The nanobody covers a largely helical surface on the ferric uptake regulation protein of Gammaproteobacteria. This surface takes in the target's N-terminus, its first helix and parts of the helices and loops that follow, and it mixes nonpolar side chains with polar and charged ones.

Target sequence: MDAKLSFRQQVIDKLTDHNITATKQRVEIGLCLFDCDQHVTADQLQERVNKSGGEASKATIYNTLGLFAKKGLLREVVIDPTKLVYDTNTSTHHHIYNLDSGELQDITAGEVGLNKLPELGENLEVEDVDIIIRVRNKD

Starting nanobody (VHH) sequence: QVQLQESGGGLVQAGGSLRLSCAASGSDSGIKAAGWYRQAPGKQRELVAVIIPRSTIYADSVKGRFTISRDNAKNTVYLQMDSLRPEDTAVYYCNAAFNLISDEDYWGQGTQVTVSS

Co-folded model of the target and the binder:
Amino acid sequence: MDAKLSFRQQVIDKLTDHNITATKQRVEIGLCLFDCDQHVTADQLQERVNKSGGEASKATIYNTLGLFAKKGLLREVVIDPTKLVYDTNTSTHHHIYNLDSGELQDITAGEVGLNKLPELGENLEVEDVDIIIRVRNKD
Amino acid sequence: QVQLQESGGGLVQAGGSLRLSCAASGSDSGIKAAGWYRQAPGKQRELVAVIIPRSTIYADSVKGRFTISRDNAKNTVYLQMDSLRPEDTAVYYCNAAFNLISDEDYWGQGTQVTVSS
């Protein structure tokens, strides 16, 4: 079994372990997502898939990313109402966003935290907490 | 045009070491997946070691003795072979892919490794 087939099978297994049917397009998208830890927008991912010889419409990319996030393969990071980034690291963690470069980077575990949460109603429980530290380059 | 150039083979005494190199040229992108395979006379080509995103895979016969690695800056894949045995004698082939989606992969010409007793 050659090296490329081994990674393809790992992606197929990852999809099926999360109850996702491993269609050809979903596998091709997964090959571009799960080769490294990364933060991607739908547009960036579409470009990577299409440059690699796949063919995926914007709609296919968007729907697949949403499905992967819903099934726990990706974490959605909302930088603002108009920008959604998908993070292949699904552990709970926080980010630094550089307003000048547009880059998003993970914060090392334990470097940031909240010392308080507001009181929540009796029928509410915390699902997630996202801290985004927005920075600019000096000068 | 993509080419893979293998080097580092030769004759070595049992218990010795060799390092194989597979240098890639002619690709716009770096190696995404690669492997070393070997073929002894009268036998089928068999997997030795594979390096893919985030993991490595080894044949049972070489685990603990061989190490696959890569240098992305040099676009080169290595196979460090330690504690060599006569049964490791074979032609060793490099295989590499520069794209994980397409069916294209490339093979080197092979390098002979001969382990004497």

All structures and binding effects here are computed, and none is measured in an experiment. Numbering runs sequentially along each chain, without an antibody scheme.

At the start, the binder's A33, Y37 and V50 meet the target's first few residues. CDR2 lies against target F7 and Q10 and reaches D35 and D37, while CDR3 hydrogen-bonds to target K4 and touches E28, L31 and S52. Each design makes one or more swaps in the template, the best binder so far.

## Design 1: S55I

The CDR2 swap S55I weakens predicted binding. The template's serine hydrogen-bonds to target Q10, and isoleucine replaces its hydroxyl with a branched hydrocarbon that cannot do so. Losing that bond is a plausible cause, but the variant cannot be placed reliably on the target, so its contacts are unknown.

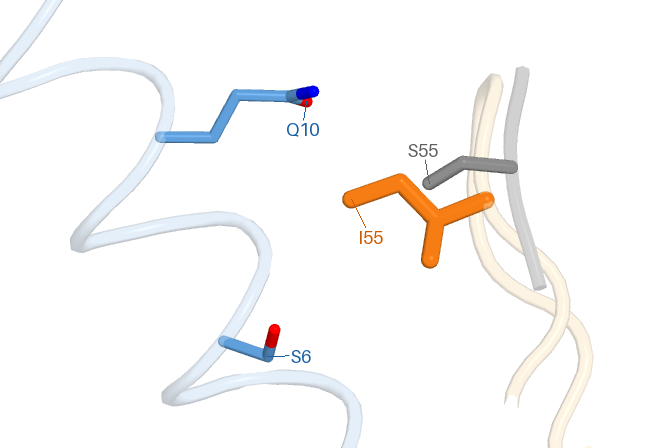
S55I beside target S6 and Q10, with the old side chain in gray, the new one in orange and target residues in blue. In every panel, a dashed line is a polar contact in that particular model; the text follows the consensus of the predictions, so the two can differ.

## Design 2: V50W

With V50W, also in CDR2, the modelled interaction gets weaker. Valine rests against target A3, whereas the tryptophan variant finds no dependable binding position. A large indole ring probably needs more room than this close approach to the helix allows.

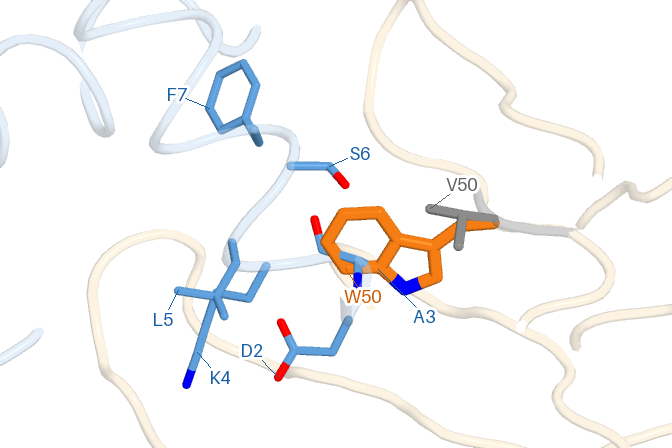
V50W laid onto the template's pose, with target residues D2 through F7.

## Design 3: A97L

A97L in CDR3 leaves predicted binding about the same. Both side chains touch target K4. Binder D103 gains a salt bridge to that lysine, but binder E104 loses its backbone hydrogen bond to it, and binder A33 loses contact with target A3. These changes may cancel out, and the starting design remains the template.

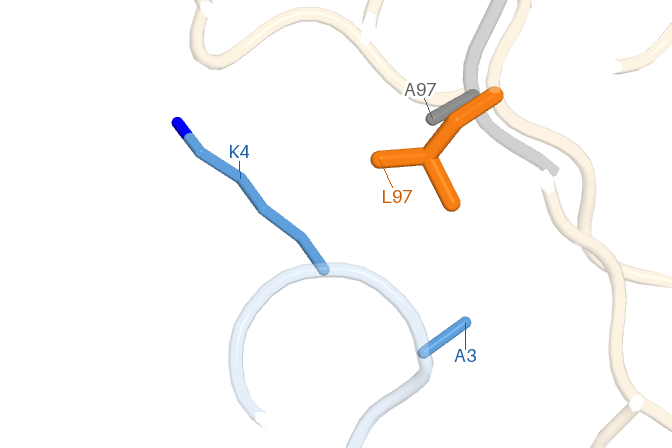
A97L with target A3 and K4.

## Design 4: A34P

A34P in CDR1 underperforms in silico. Alanine only grazes target A3, and the variant's placement is uncertain, so contacts do not explain the result. Proline restricts the backbone and removes an amide hydrogen, which could disturb the binder's own structure.

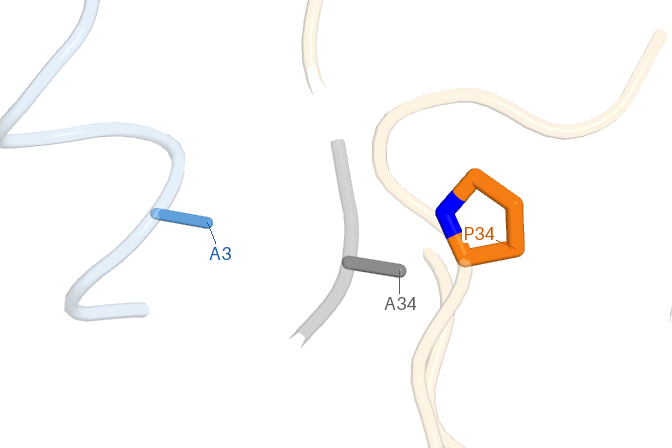
A34P near target A3.

## Design 5: I101N

The CDR3 swap I101N is predicted to destabilize the complex. Isoleucine lies against target E28, L31 and S52; with asparagine, no clear arrangement emerges. Even polar target residues offer carbon atoms to pack against, and an amide is probably a poor substitute for a hydrocarbon in such a spot.

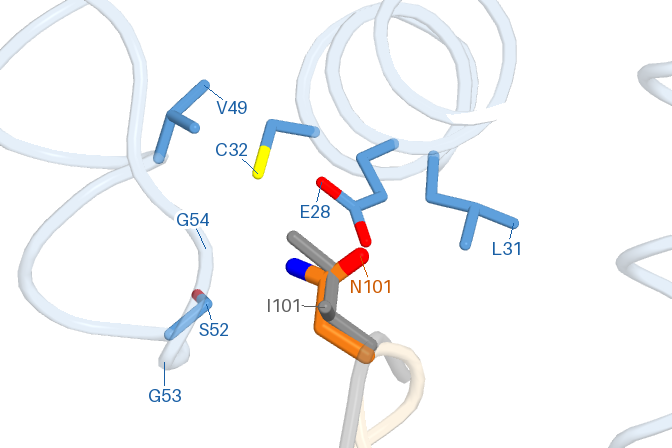
I101N among target E28, L31, C32, V49 and S52 through G54.

## Design 6: A33V

With A33V in CDR1, the nanobody is expected to be a stronger binder. Alanine reaches only target A3, while valine touches both M1 and A3. Elsewhere, the backbone of binder N99 gains a hydrogen bond to target K4, and binder I101 trades target L31 for G54. The two added methyl groups seem to fill spare room by the target's N-terminus. This design becomes the template.

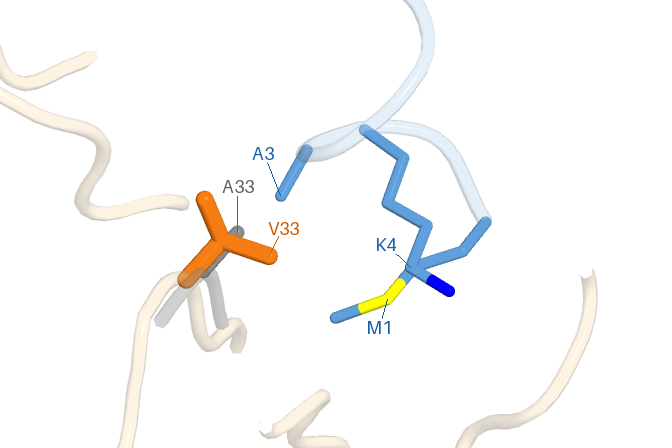
A33V with target M1, A3 and K4.

## Design 7: A34M

Predicted binding is much weaker with A34M. Alanine makes only glancing contact with target M1 and A3, and the variant has no trustworthy pose. Proline also fares poorly here, so the position may matter more for the binder's local shape than for direct contact.

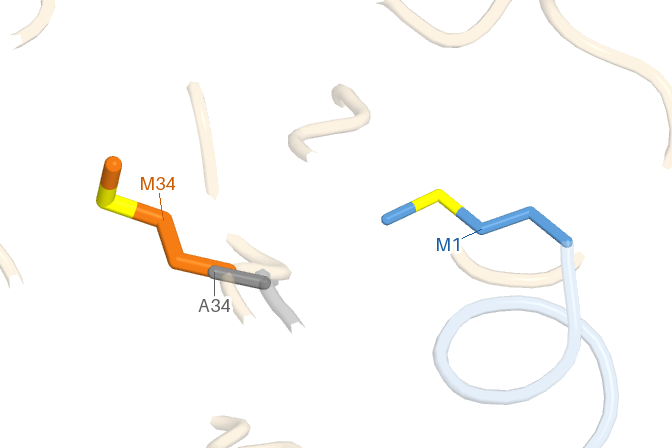
A34M overlaid on the template's pose, near target M1.

## Design 8: V33F and R54W

Together, V33F and R54W are predicted to stabilize the complex. Phenylalanine keeps valine's contacts with target M1 and A3 and adds K4 and F7. At binder position 54, arginine touches target C36 and forms a salt bridge with D37. Tryptophan gives up that charge pair, lies along target D35, C36 and D37, and hydrogen-bonds to the backbone of target F34.

In CDR3, L100 leaves target F7 for C32 and D35, and binder I101 also picks up target C32. The broader packing plausibly outweighs the lost salt bridge, although neither swap can be credited alone. Both enter the template.

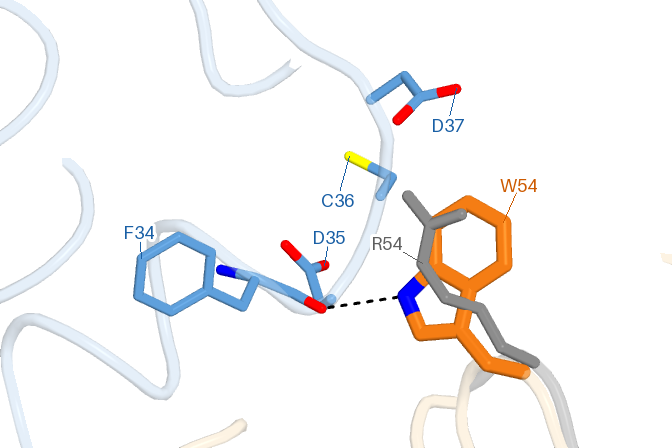
R54W with target F34, D35, C36 and D37.

## Design 9: I52N

I52N in CDR2 makes the modelled interaction stronger. Isoleucine sits against target A3, S6 and F7. Asparagine retains the F7 contact and hydrogen-bonds to target S6 and Q10, which lie one helical turn apart. An amide both donates and accepts hydrogen bonds, which probably suits this polar pair.

Binder W54 also changes partners, gaining target F7, Q10 and V11 while leaving C36 and D37, so some of the benefit may be indirect. The swap is carried forward.

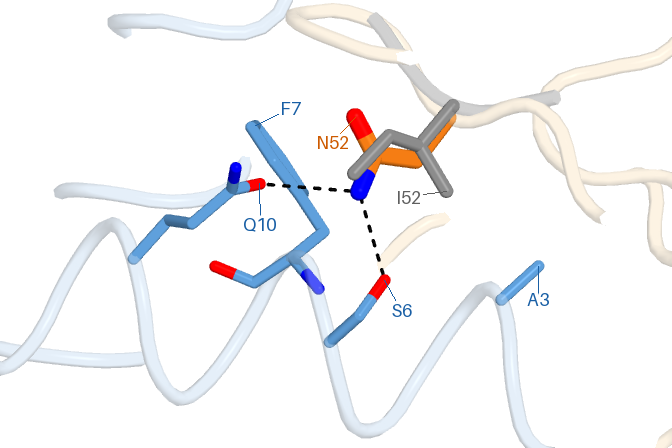
I52N with target A3, S6, F7 and Q10.

## Design 10: F33Q

F33Q underperforms the template by a wide margin in silico. The ring's packing against target M1, A3, K4 and F7 gives way to a hydrogen bond with the F7 backbone, and the nanobody shifts. Binder L47 and I57 now meet target L5, and binder L100 moves from target C32 to F7. Binder V50 loses target A3, and binder N52 loses its bond to target S6. The ring appears to seat the surrounding interface in a way that a flexible amide cannot, and the template keeps it.

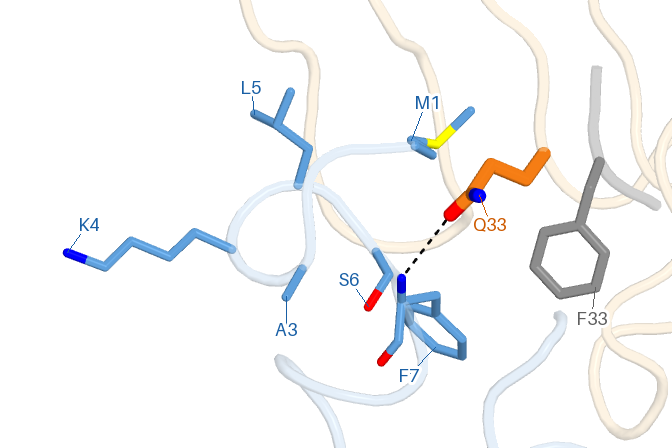
F33Q with target M1 and A3 through F7.

## Design 11: S55G

S55G is expected to give a weaker binder. The serine's hydrogen bond to target Q10 disappears, glycine makes no lasting contact, and neighboring W54 loses target V11. Both a larger and a smaller replacement fall short here, which suggests that the hydroxyl itself is useful.

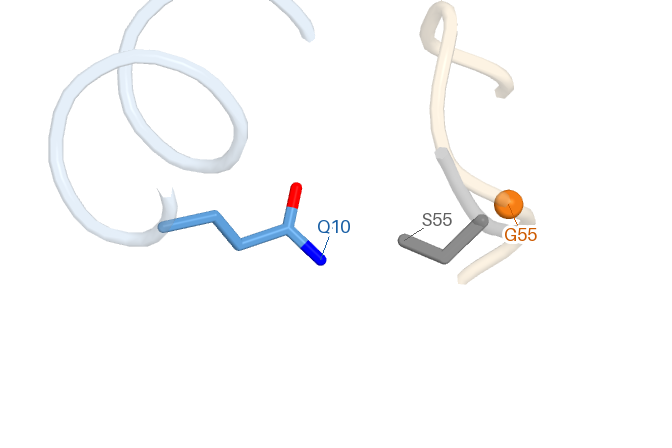
S55G beside target Q10.

## Design 12: I101N

On the current template, I101N makes predicted binding much weaker. Isoleucine now nestles among target E28, C32, V49, S52, G53 and G54, with a main-chain hydrogen bond to S52. The asparagine variant again cannot be positioned with confidence. Compare binder position 52, where the same exchange finds hydrogen-bond partners: this site seems to call for nonpolar bulk instead.

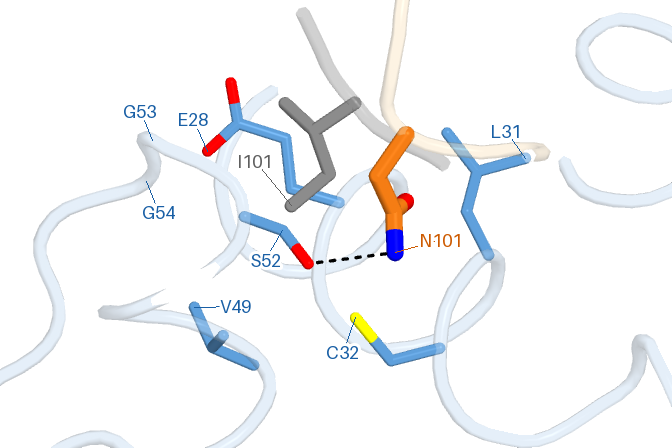
I101N with target E28, L31, C32, V49, S52, G53 and G54.

## Design 13: A34D

A34D is predicted to destabilize the complex severely. Alanine merely brushes target M1 and A3, and the variant yields no reliable geometry. This position usually faces into a nanobody's fold, where a charge would be costly, though charge cannot account for the proline and methionine results.

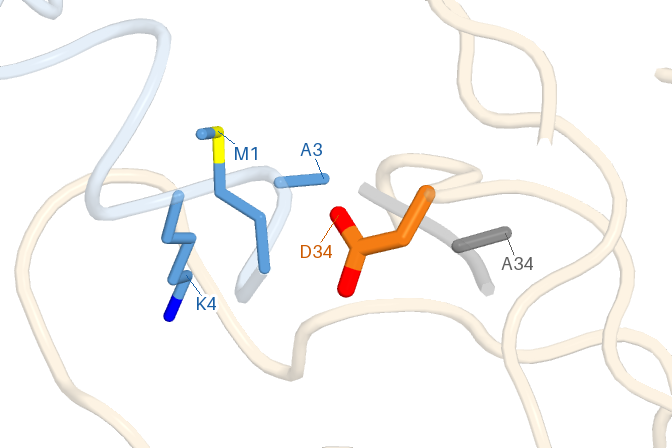
A34D near target M1, A3 and K4.

## Design 14: F33L and N52A

When F33L is paired with N52A, the modelled interaction gets much weaker. Leucine stays nonpolar but lacks the flat ring that spans target M1, A3, K4 and F7. Alanine cannot make asparagine's hydrogen bonds to target S6 and Q10. No convincing pose results, and either loss, or both, could be responsible.

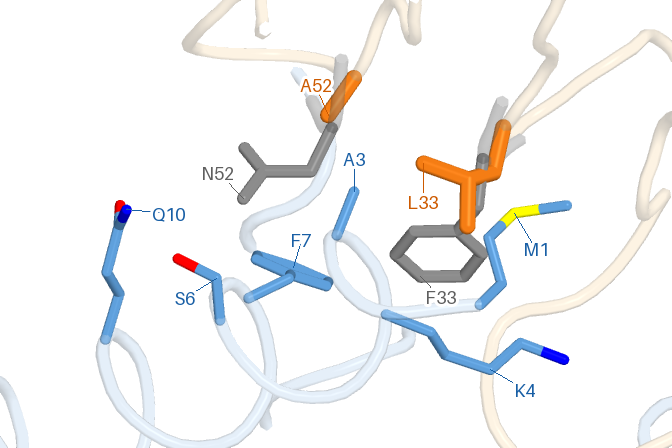
F33L and N52A with target M1, A3, K4, S6, F7 and Q10.

## Design 15: N52Y and S102I

The design carrying N52Y and S102I is expected to be a far weaker binder. Tyrosine may be too long to reproduce asparagine's fit against target S6, F7 and Q10. Binder S102 bonds to target K4 and S52 through its backbone, which isoleucine could do in principle, but a branched side chain might alter the loop. The variant's placement is unresolved, and the two effects cannot be separated.

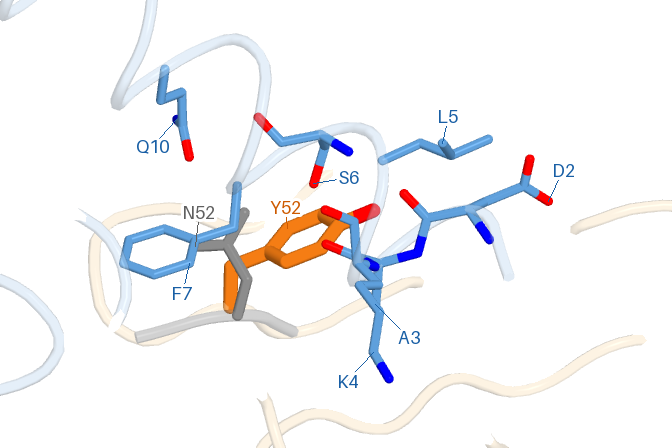
N52Y superimposed on the template's pose, with target D2 through F7 and Q10.

## Design 16: A34V and S55Y

Combining A34V with S55Y greatly weakens predicted binding. Valine enlarges a residue that hardly reaches target M1 and A3. Tyrosine has a hydroxyl, but holds it much farther out than the serine that bonds to target Q10. The model settles on no clear complex, and since both positions are sensitive to single swaps, either may contribute.

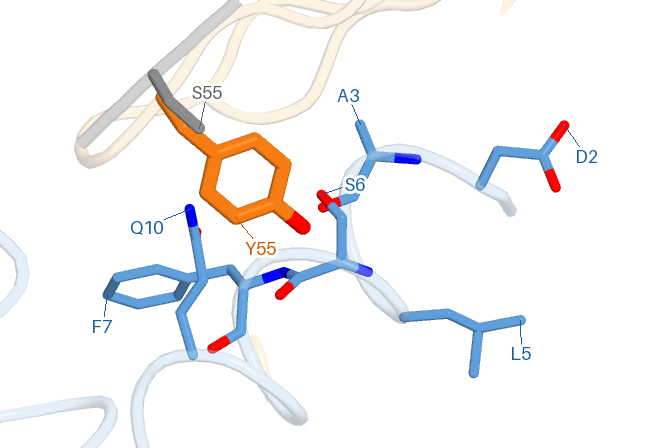
S55Y laid onto the template's pose, with target D2, A3, L5, S6, F7 and Q10.

## Design 17: A34Y

A34Y falls far below the template in silico. Alanine's faint contact with target M1 and A3 again offers no explanation, and the variant's binding position is uncertain. Cyclic, flexible, charged and aromatic replacements all do poorly, which suggests that this binding mode depends on the local shape that alanine allows.

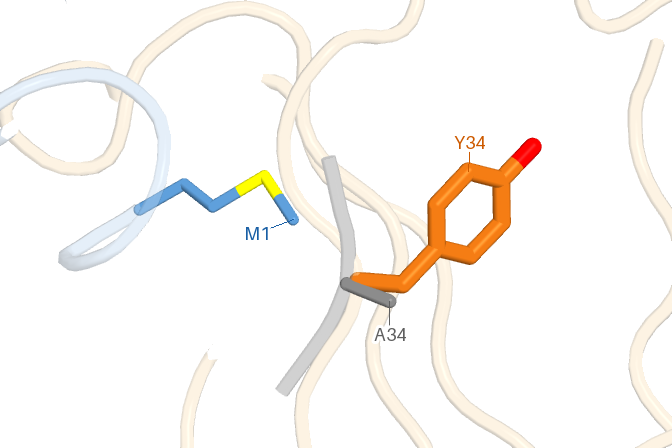
A34Y overlaid on the template's pose, beside target M1.

## What this target wants from a binder

The best overall is design 9, which differs from the start by A33F, I52N and R54W. Its predicted binding is far stronger than the starting nanobody's, and its interface is modelled with confidence.

Final sequence: QVQLQESGGGLVQAGGSLRLSCAASGSDSGIKFAGWYRQAPGKQRELVAVINPWSTIYADSVKGRFTISRDNAKNTVYLQMDSLRPEDTAVYYCNAAFNLISDEDYWGQGTQVTVSS

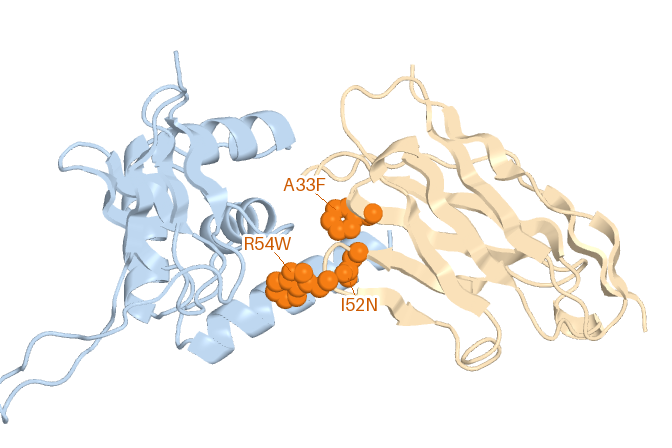
The whole final complex, with the target in pale blue, the binder in pale orange and the side chains that differ from the start as orange spheres.

The predictions favor a binder that follows the changing chemistry of the target's first helix. At binder position 33, they favor phenylalanine, whose ring covers target M1, A3, K4 and F7, with a compact valine at position 50 against target A3. Farther along, they favor short polar side chains: binder N52 for target S6 and Q10, and binder S55 for Q10. Binder W54 spreads over target F7, Q10, V11, K14 and F34, although its contribution is never tested alone.

In CDR3, the preference is for nonpolar I101 against the patch around target C32, V49 and S52. Binder L100 packs nearby on target C32 and D35, and the backbones of binder N99 and S102 hold target K4.

The predictions argue against putting a polar amide at binder position 33 or 101, crowding position 50 with tryptophan, or giving up the serine at 55. They also favor keeping alanine at 34, even though it scarcely meets the target.